Student: The target is a TetR/AcrR family transcriptional regulator from Nocardiaceae.

Target sequence: MSSKEKWLSSGLDLLGRAGPGGLTIERLVDAAGLSTGSFYYHFSGVPGFKVALLEYFEELHTTRYIAEVEASSGSGRERLEQLMNVVLTSEEGWDVEVAVRAWALDDEQARAAKERVDRVRVDYLRELWLELSGDAVAADRMAKVLYLLLLGAGHILPPVPPAELAVLYRTVIDAADPR

Starting minibinder: MRRRRRQTPAERAADQREYDELMDELTRLVDEGRATGTLNDPEFERRGQAIIHRMTEVFRRMLS

The two are predicted to dock like this:
């Protein structure tokens, strides 16, 4: 892991625990265990760090998951199940996802990042369901159902445990596409 | 880094059966947790995560 990536990884953890207001140089230094000089080598202060952090979030929580699933040779249904397993094993948990959505309420760049992520995720789910069903109307509906289930699972309190969410996904998918 | 050997159809089918068995195990765990009111207990979370990690490893073999 590069120093830049170590800063960004520590920043995501801090964002999830403390929200965007907690992203101070002092806290980032403590979290990353690197020097202030290292921080400024990579970033144009905290504002530049926040931009890079949002891009890192998009890469980790969307682009990499899709790339992993697309590298497989599975059917649309198998890839959908693979995507769900990849998401459910995310080590960041719900805190980062919730924090970025809260951040988007008051920050233009966070809102743009959230909008891009939501669009890409829904579009990929639609693509997978279309491949499995051959029905564009069903694919549009199921993409939204599946994505809203993910979003809701992180916002209900206490959050839906990953094990329960996995069973909910299987329940919904089996109801719409019996095996 | 070396590429993993491609799975045969029989190996893929065996992995699919292993995945299905793990999913059934996860379903039973969740059903028990709901019936006993323990869905939010740390032990439930630990056991659920262990099963999910095993399921993910099976899928990673199938990706090869």
């Amino acid at each position: 892991m590069s120093s830049k990536e170590k800063w960004l990884s520590s920043g995501l953890d801090l964002l999830g625990r403390a929200g965007p207001g907690g992203l101070t140089i002092e806290r980032l230094v403590d979290a990353a265990g690197l020097s202030t000089g290292s921080f400024y080598y990579h970033f144009s202060g905290v504002p530049g760090f926040k931009v890079a952090l949002l891009e890192y979030f998009e890469e980790l929580h969307t682009t990499r998951y899709i790339a992993e699933v697309e590298a497989s040779s599975g059917s649309g249904r198998e890839r959908l199940e693979q995507l769900m397993n990849v998401v459910l094993t995310s080590e960041e948990g719900w805190d980062v996802e919730v924090a970025v959505r809260a951040w988007a309420l008051d920050d233009e760049q966070a809102r743009a990042a959230k909008e891009r992520v939501d669009r890409v995720r829904v579009d990929y789910l639609r693509e997978l369901w279309l491949e499995l069903s051959g029905d564009a109307v069903a694919a549009d509906r199921m993409a939204k159902v599946l994505y809203l289930l993910l979003l809701g699972a992180g916002h209900i309190l206490p959050p839906v445990p990953p094990a329960e969410l996995a069973v909910l996904y299987r329940t919904v998918i089996d109801a719409a596409d019996p095996r | 880094m070396r590429r993993r050997r491609r799975q045969t159809p029989a190996e893929r089918a065996a992995d699919q059966r292993e995945y299905d068995e793990l999913m059934d195990e996860l379903t039973r765990l969740v059903d028990e947790g709901r019936a006993t009111g323990t869905l939010n207990d740390p032990e439930f979370e630990r056991r659920g995560q262990a099963i999910i990690h095993r399921m993910t490893e099976v899928f990673r073999r199938m990706l090869s």

Tutor: All structures and binding changes here are computed predictions, not measurements.

Student: Would swapping the binder's arginine 12 to leucine and methionine 55 to phenylalanine beat the starting design?

Tutor: Probably not; it would fall far short, with no reliable pose. Arg12 hydrogen-bonds to target Ser73 and salt-bridges Glu78, which leucine cannot do. Met55 only grazes target Asn85, but either swap could be responsible.

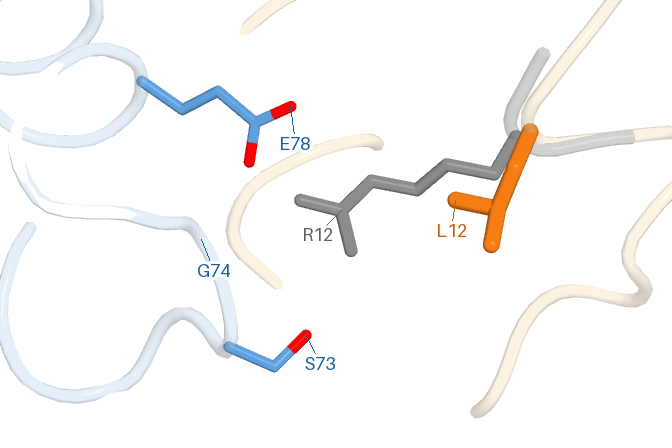
Arginine 12 to leucine, overlaid on the earlier pose near target Ser73 and Glu78, with the old side chain gray, the new orange and the target blue. Only one of the repeated predictions is pictured each time, with dashes for its possible hydrogen bonds; a bond that most other predictions lack is treated as absent in the text.

Student: Is glutamine 49 to arginine an upgrade?

Tutor: Yes, a predicted upgrade, making it the incumbent. Gln49, in the second helix, brushes target Leu88 and Pro162, while arginine finds no steady partner. The benefit may be indirect: binder Thr56 now meets target Val86 and hydrogen-bonds to the Asn85 backbone.

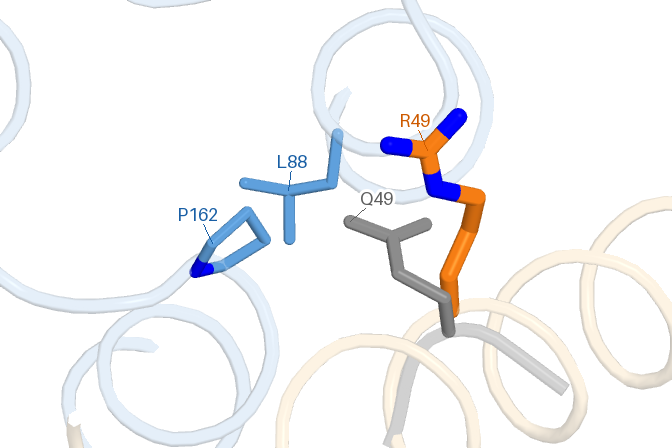
Glutamine 49 to arginine, near target Leu88 and Pro162.

Student: Are leucine 63 and serine 64, both to aspartate, bad news for binding?

Tutor: Neither good nor bad, as modelled, so the incumbent stays. Asp63 still hydrogen-bonds to target Ser73 and touches Ser72, but loses leucine's packing against Glu78 and Gln82. Asp64 has no steady partner.

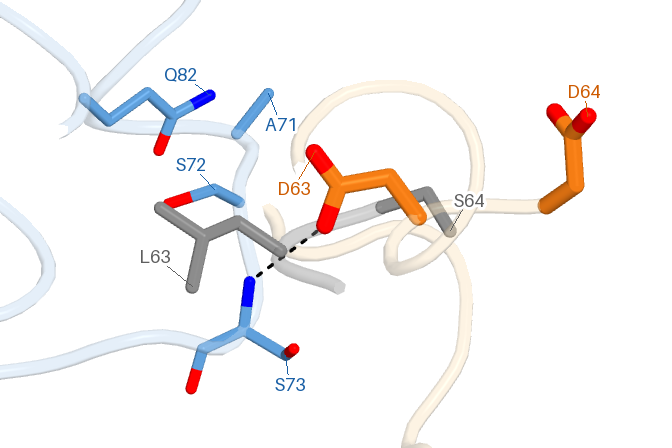
Leucine 63 and serine 64 to aspartate, overlaid on the new pose near target Ser72, Ser73 and Gln82.

Student: Would a mutant with methionine 23 to serine and arginine 60 to glycine beat the incumbent?

Tutor: Probably not; they'd be even. Met23's packing on target Val167 and Arg170 goes, as does Arg60's salt bridge to target Glu68. Binder Tyr19 gains a hydrogen bond to target Glu81, perhaps compensating.

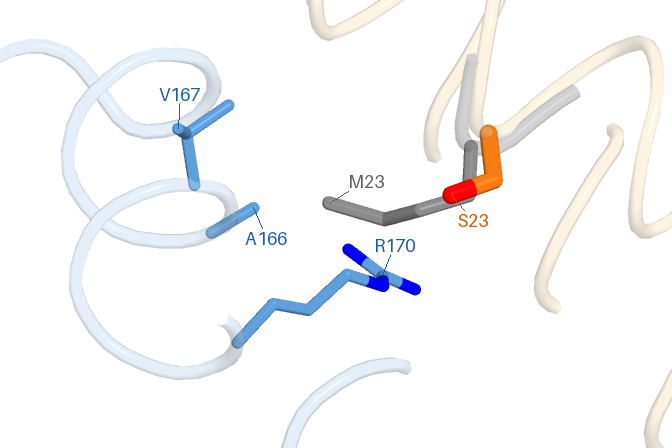
Methionine 23 to serine, near target Val167 and Arg170.

Student: Is combining leucine 26 to phenylalanine, leucine 39 to glutamine and isoleucine 52 to leucine an upgrade?

Tutor: No, a large predicted downgrade, without a trustworthy pose. Leu26 and Ile52 both rest against target Ala163, where an aromatic ring may not fit. Leu39, in the loop, only skims target Pro161 and Glu164. No swap can be singled out.

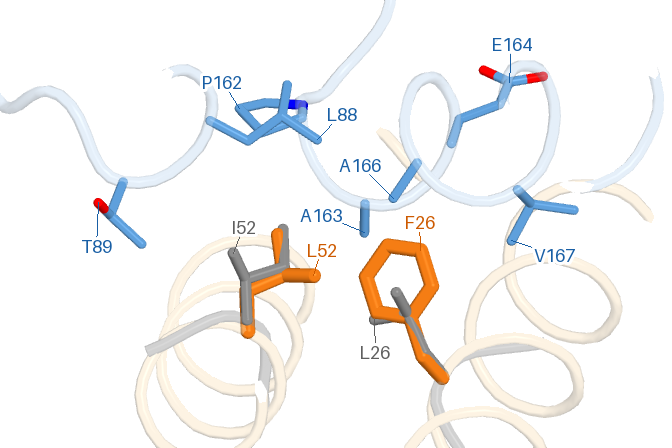
Leucine 26 to phenylalanine and isoleucine 52 to leucine, overlaid on the earlier pose near target Pro162 and Ala163.

Student: Are aspartate 24 to alanine, threonine 27 to arginine and arginine 60 to lysine bad news?

Tutor: Yes, bad news for predicted binding. Thr27 grazes target Val167, whereas arginine brings positive charge near target Arg170, suggesting repulsion. Lys60 preserves the bridge to target Glu68, and position 24 has no steady contact either way.

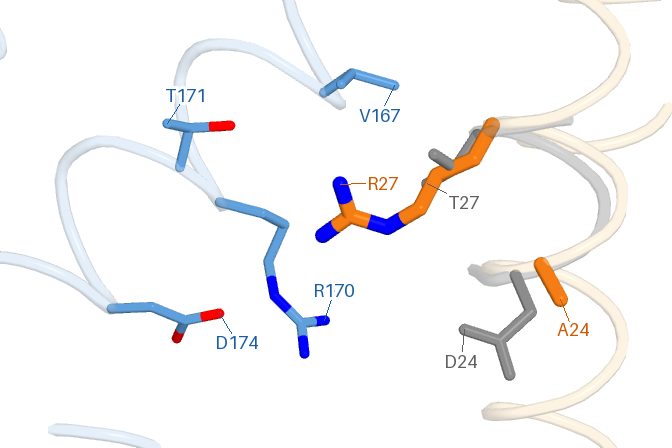
Threonine 27 to arginine and aspartate 24 to alanine, near target Val167 and Arg170.

Student: Would leucine 39 to aspartate with isoleucine 52 to leucine beat the incumbent?

Tutor: Most likely, yes, and it takes over. The contacts don't explain why: Asp39 sits near the target's like-charged Glu164, and Leu52 keeps target Pro162 but loses Leu88 and Ala163. Leu52 alone seems an unlikely cause of the earlier collapse.

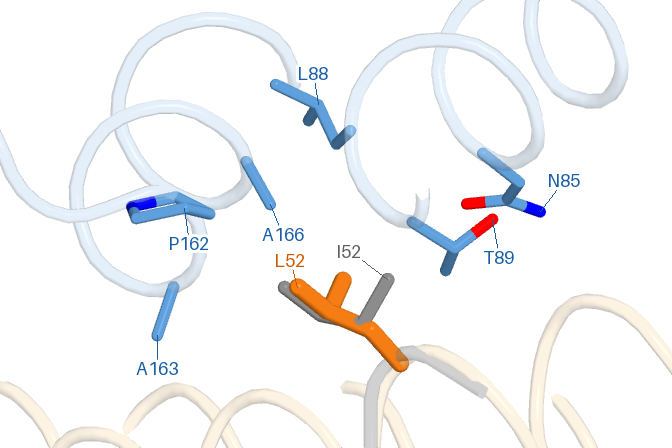
Isoleucine 52 to leucine, near target Leu88, Pro162 and Ala163.

Student: Is threonine 27 to tryptophan with aspartate 39 to glutamine an upgrade?

Tutor: No, a steep predicted downgrade, with no dependable pose. Tryptophan may be too bulky where threonine just reaches target Val167. Gln39 removes the like charge near target Glu164, but appears in an earlier collapse too, so it is also suspect.

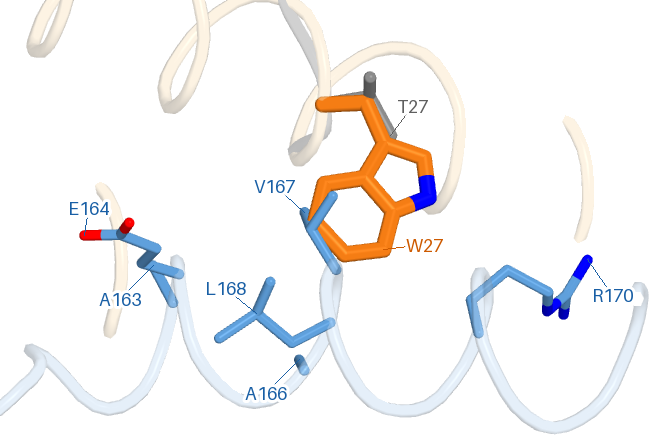
Threonine 27 to tryptophan, overlaid on the earlier pose near target Val167 and Arg170.

Student: Are threonine 56 to phenylalanine and phenylalanine 59 to histidine bad news?

Tutor: Neither good nor bad, by prediction. Phe56 turns glancing contacts into packing on target Glu68, Asn85 and Val86. His59 keeps the old ring's contacts and adds a hydrogen bond to target Gln82, though binder Leu63 loses that residue. More contact needn't mean a better design.

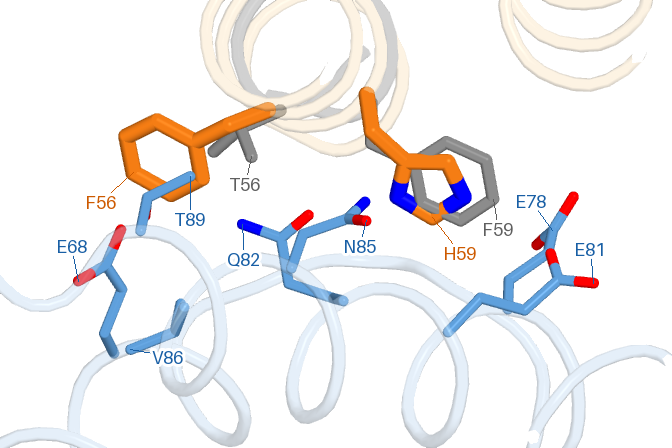
Threonine 56 to phenylalanine and phenylalanine 59 to histidine, near target Gln82, Asn85 and Val86.

Student: Would arginine 34 to isoleucine with aspartate 39 to serine beat the incumbent?

Tutor: Probably not; they'd be level. Arg34's salt bridge to target Glu164 disappears, but so does Asp39's like charge beside it. The two effects may cancel.

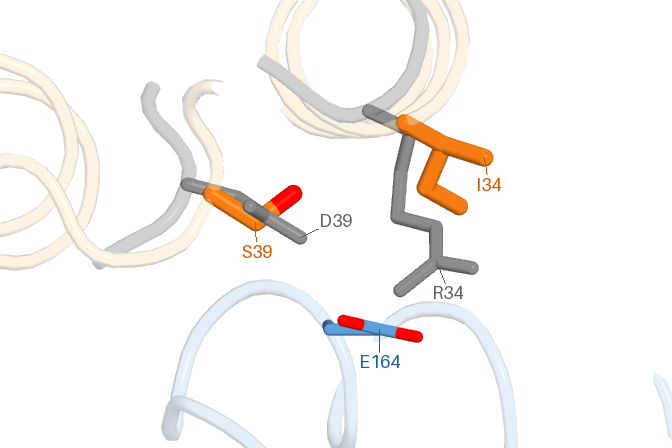
Arginine 34 to isoleucine and aspartate 39 to serine, near target Glu164.

Student: Is changing leucine 52 and histidine 53 both to glutamine an upgrade?

Tutor: No, a predicted downgrade. Gln52 adds hydrogen bonds to the backbone of target Pro162 and Ala163, while Gln53 loosens histidine's packing on target Thr89. Burying a polar group in that greasy patch may cost more than the bonds repay.

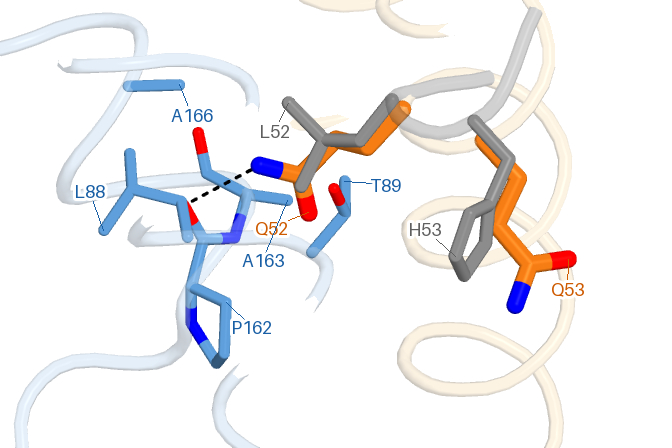
Leucine 52 and histidine 53 to glutamine, near target Thr89, Pro162 and Ala163.

Student: Is arginine 49 to isoleucine bad news?

Tutor: Yes, it's expected to weaken binding. Isoleucine packs against target Pro162, whereas arginine lightly touches that residue, Leu88, Thr89 and Ser90. Since arginine also beats glutamine, its charge or reach may suit this acidic target.

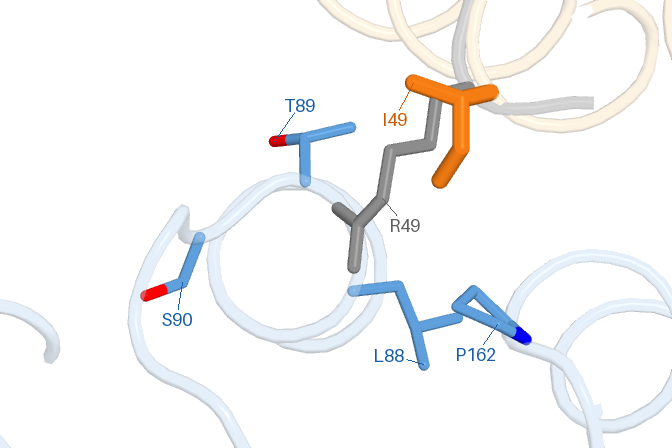
Arginine 49 to isoleucine, near target Thr89, Ser90 and Pro162.

Student: Would valine 30 to histidine, histidine 53 to tryptophan and methionine 55 to threonine beat the incumbent?

Tutor: Probably not; it would trail badly. His30 loses valine's contact with target Ala163, and Trp53 loses target Thr89. Thr55 gains a hydrogen bond to target Asn85, but binder Tyr19 loses its own. The larger side chains may unseat the helices.

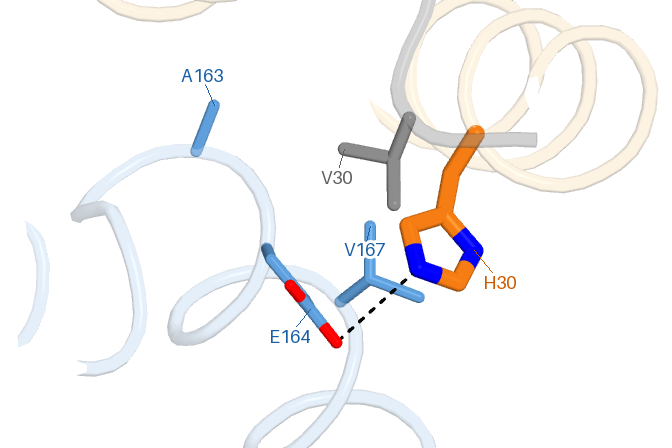
Valine 30 to histidine, near target Ala163, Glu164 and Val167.

Student: Is leucine 26 to methionine with arginine 34 to tyrosine an upgrade?

Tutor: No, a large predicted downgrade. Met26 still meets target Ala163, and Tyr34 trades the salt bridge to target Glu164 for a hydrogen bond and packing. Again, binder Val30 loses target Ala163 and binder Tyr19 loses its bond to target Asn85, so those contacts may matter.

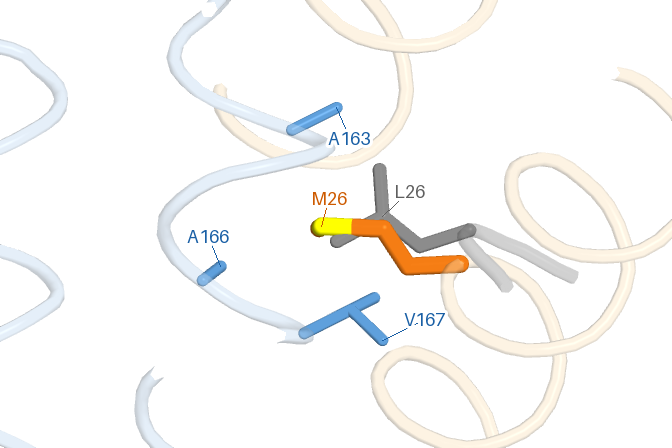
Leucine 26 to methionine, near target Ala163 and Val167.

Student: Are aspartate 15 to serine, glycine 48 to serine and serine 64 to alanine bad news?

Tutor: No, good news in the predictions, and this mutant becomes the incumbent. Position 15 stays clear of the target, 48 still grazes target Ala163, and Ala64's backbone gains a hydrogen bond to target Ser73. Binder Tyr19, Thr27 and Leu52 add packing. Replacing glycine may steady the second helix, though the credit can't be divided.

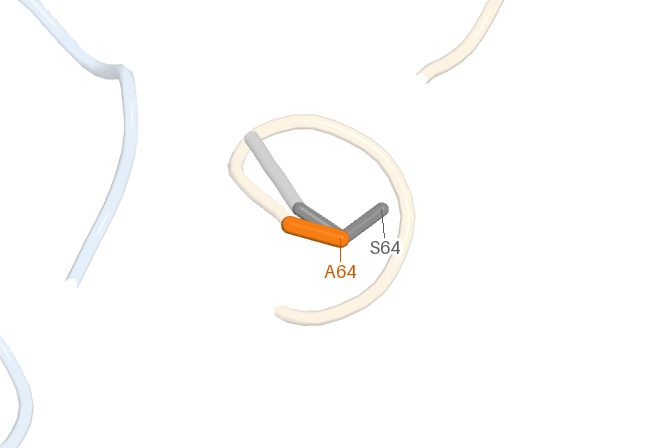
Serine 64 to alanine, with no target residue near enough to draw.

Student: Would glutamate 45 to tyrosine with phenylalanine 59 to methionine beat the incumbent?

Tutor: Most likely, yes, so both carry forward. Glu45 has no steady partner, while tyrosine lies against target Pro161, and aromatic rings often pair well with proline. Met59 keeps target Gln82 but gives up Glu78 and Glu81. The tyrosine is a plausible, unproven source of the gain.

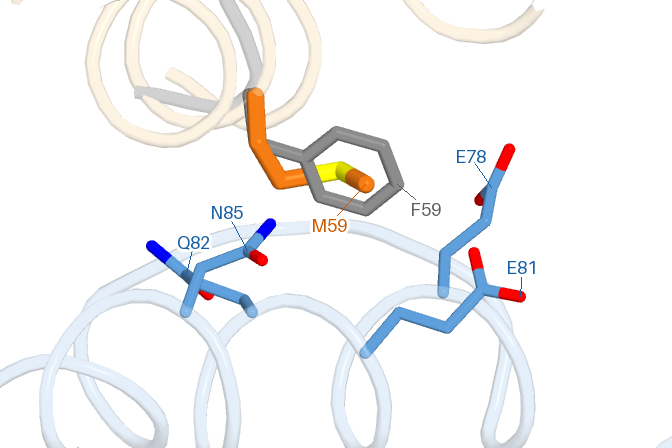
Phenylalanine 59 to methionine, near target Glu78, Glu81 and Gln82.

Student: Is combining aspartate 31 to glutamine, asparagine 40 to glutamine and leucine 63 to isoleucine an upgrade?

Tutor: Yes, a predicted upgrade, and the new incumbent. Gln40 stays on target Pro158 and, perhaps through its extra length, hydrogen-bonds to the Pro159 backbone. Ile63 keeps the backbone bonds to target Ser73 and shifts some packing from Ser73 and Arg79 to Ser72 and Gly74. Position 31 has no steady contact before or after.

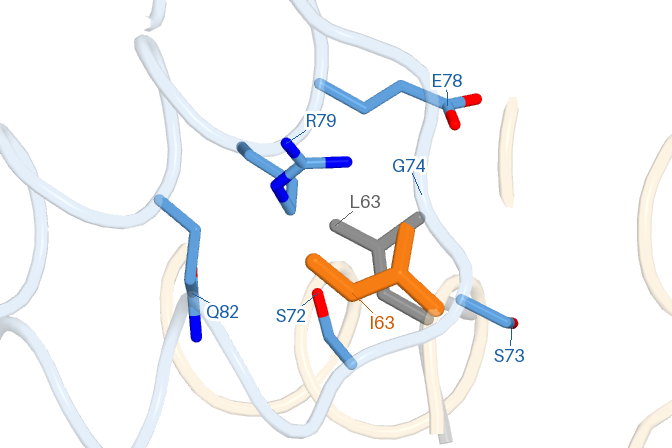
Leucine 63 to isoleucine, near target Ser72, Ser73, Gly74 and Arg79.

Student: Which design is best overall?

Tutor: That last mutant, predicted to bind far better than the start, with a confidently modelled interface: MRRRRRQTPAERAASQREYDELMDELTRLVQEGRATGTDQDPEFYRRSRAILHRMTEVMRRMIA

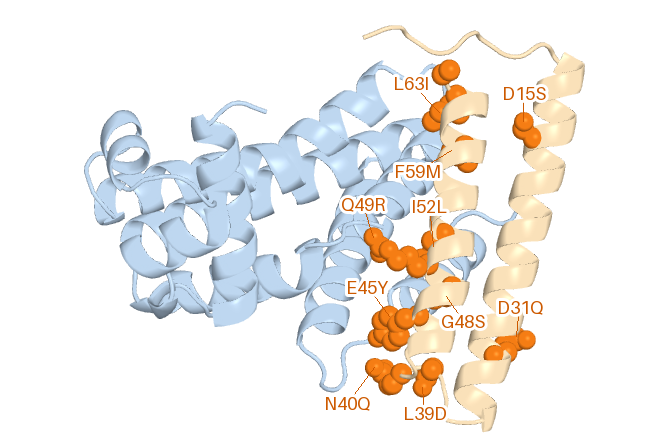
The final complex, with the target pale blue, the binder pale orange and changed side chains as orange spheres.

Student: What does this target want from a binder?

Tutor: The predictions favor moderately sized hydrophobic side chains around target Pro162, Ala163 and Val167, supplied by binder Leu26, Val30 and Leu52. They favor aromatics at 44 and 45 against target Pro161, Gln40 reaching the Pro159 backbone, Tyr19 hydrogen-bonding to Asn85, His53 on Thr89, and the binder's terminal backbone pairing with Ser73.

Binder arginines at 12, 34, 49 and 60 meet target Glu78, Glu164, Glu91 and Glu68 respectively, though only Arg49 has support from single swaps. Positions 23, 56, 59, 60 and 63 look more tolerant.

The predictions caution against extra bulk at 26, 27 and 30, positive charge near target Arg170, glutamine at 39 or 52, and losing Arg12, although each warning comes from swaps made in combination.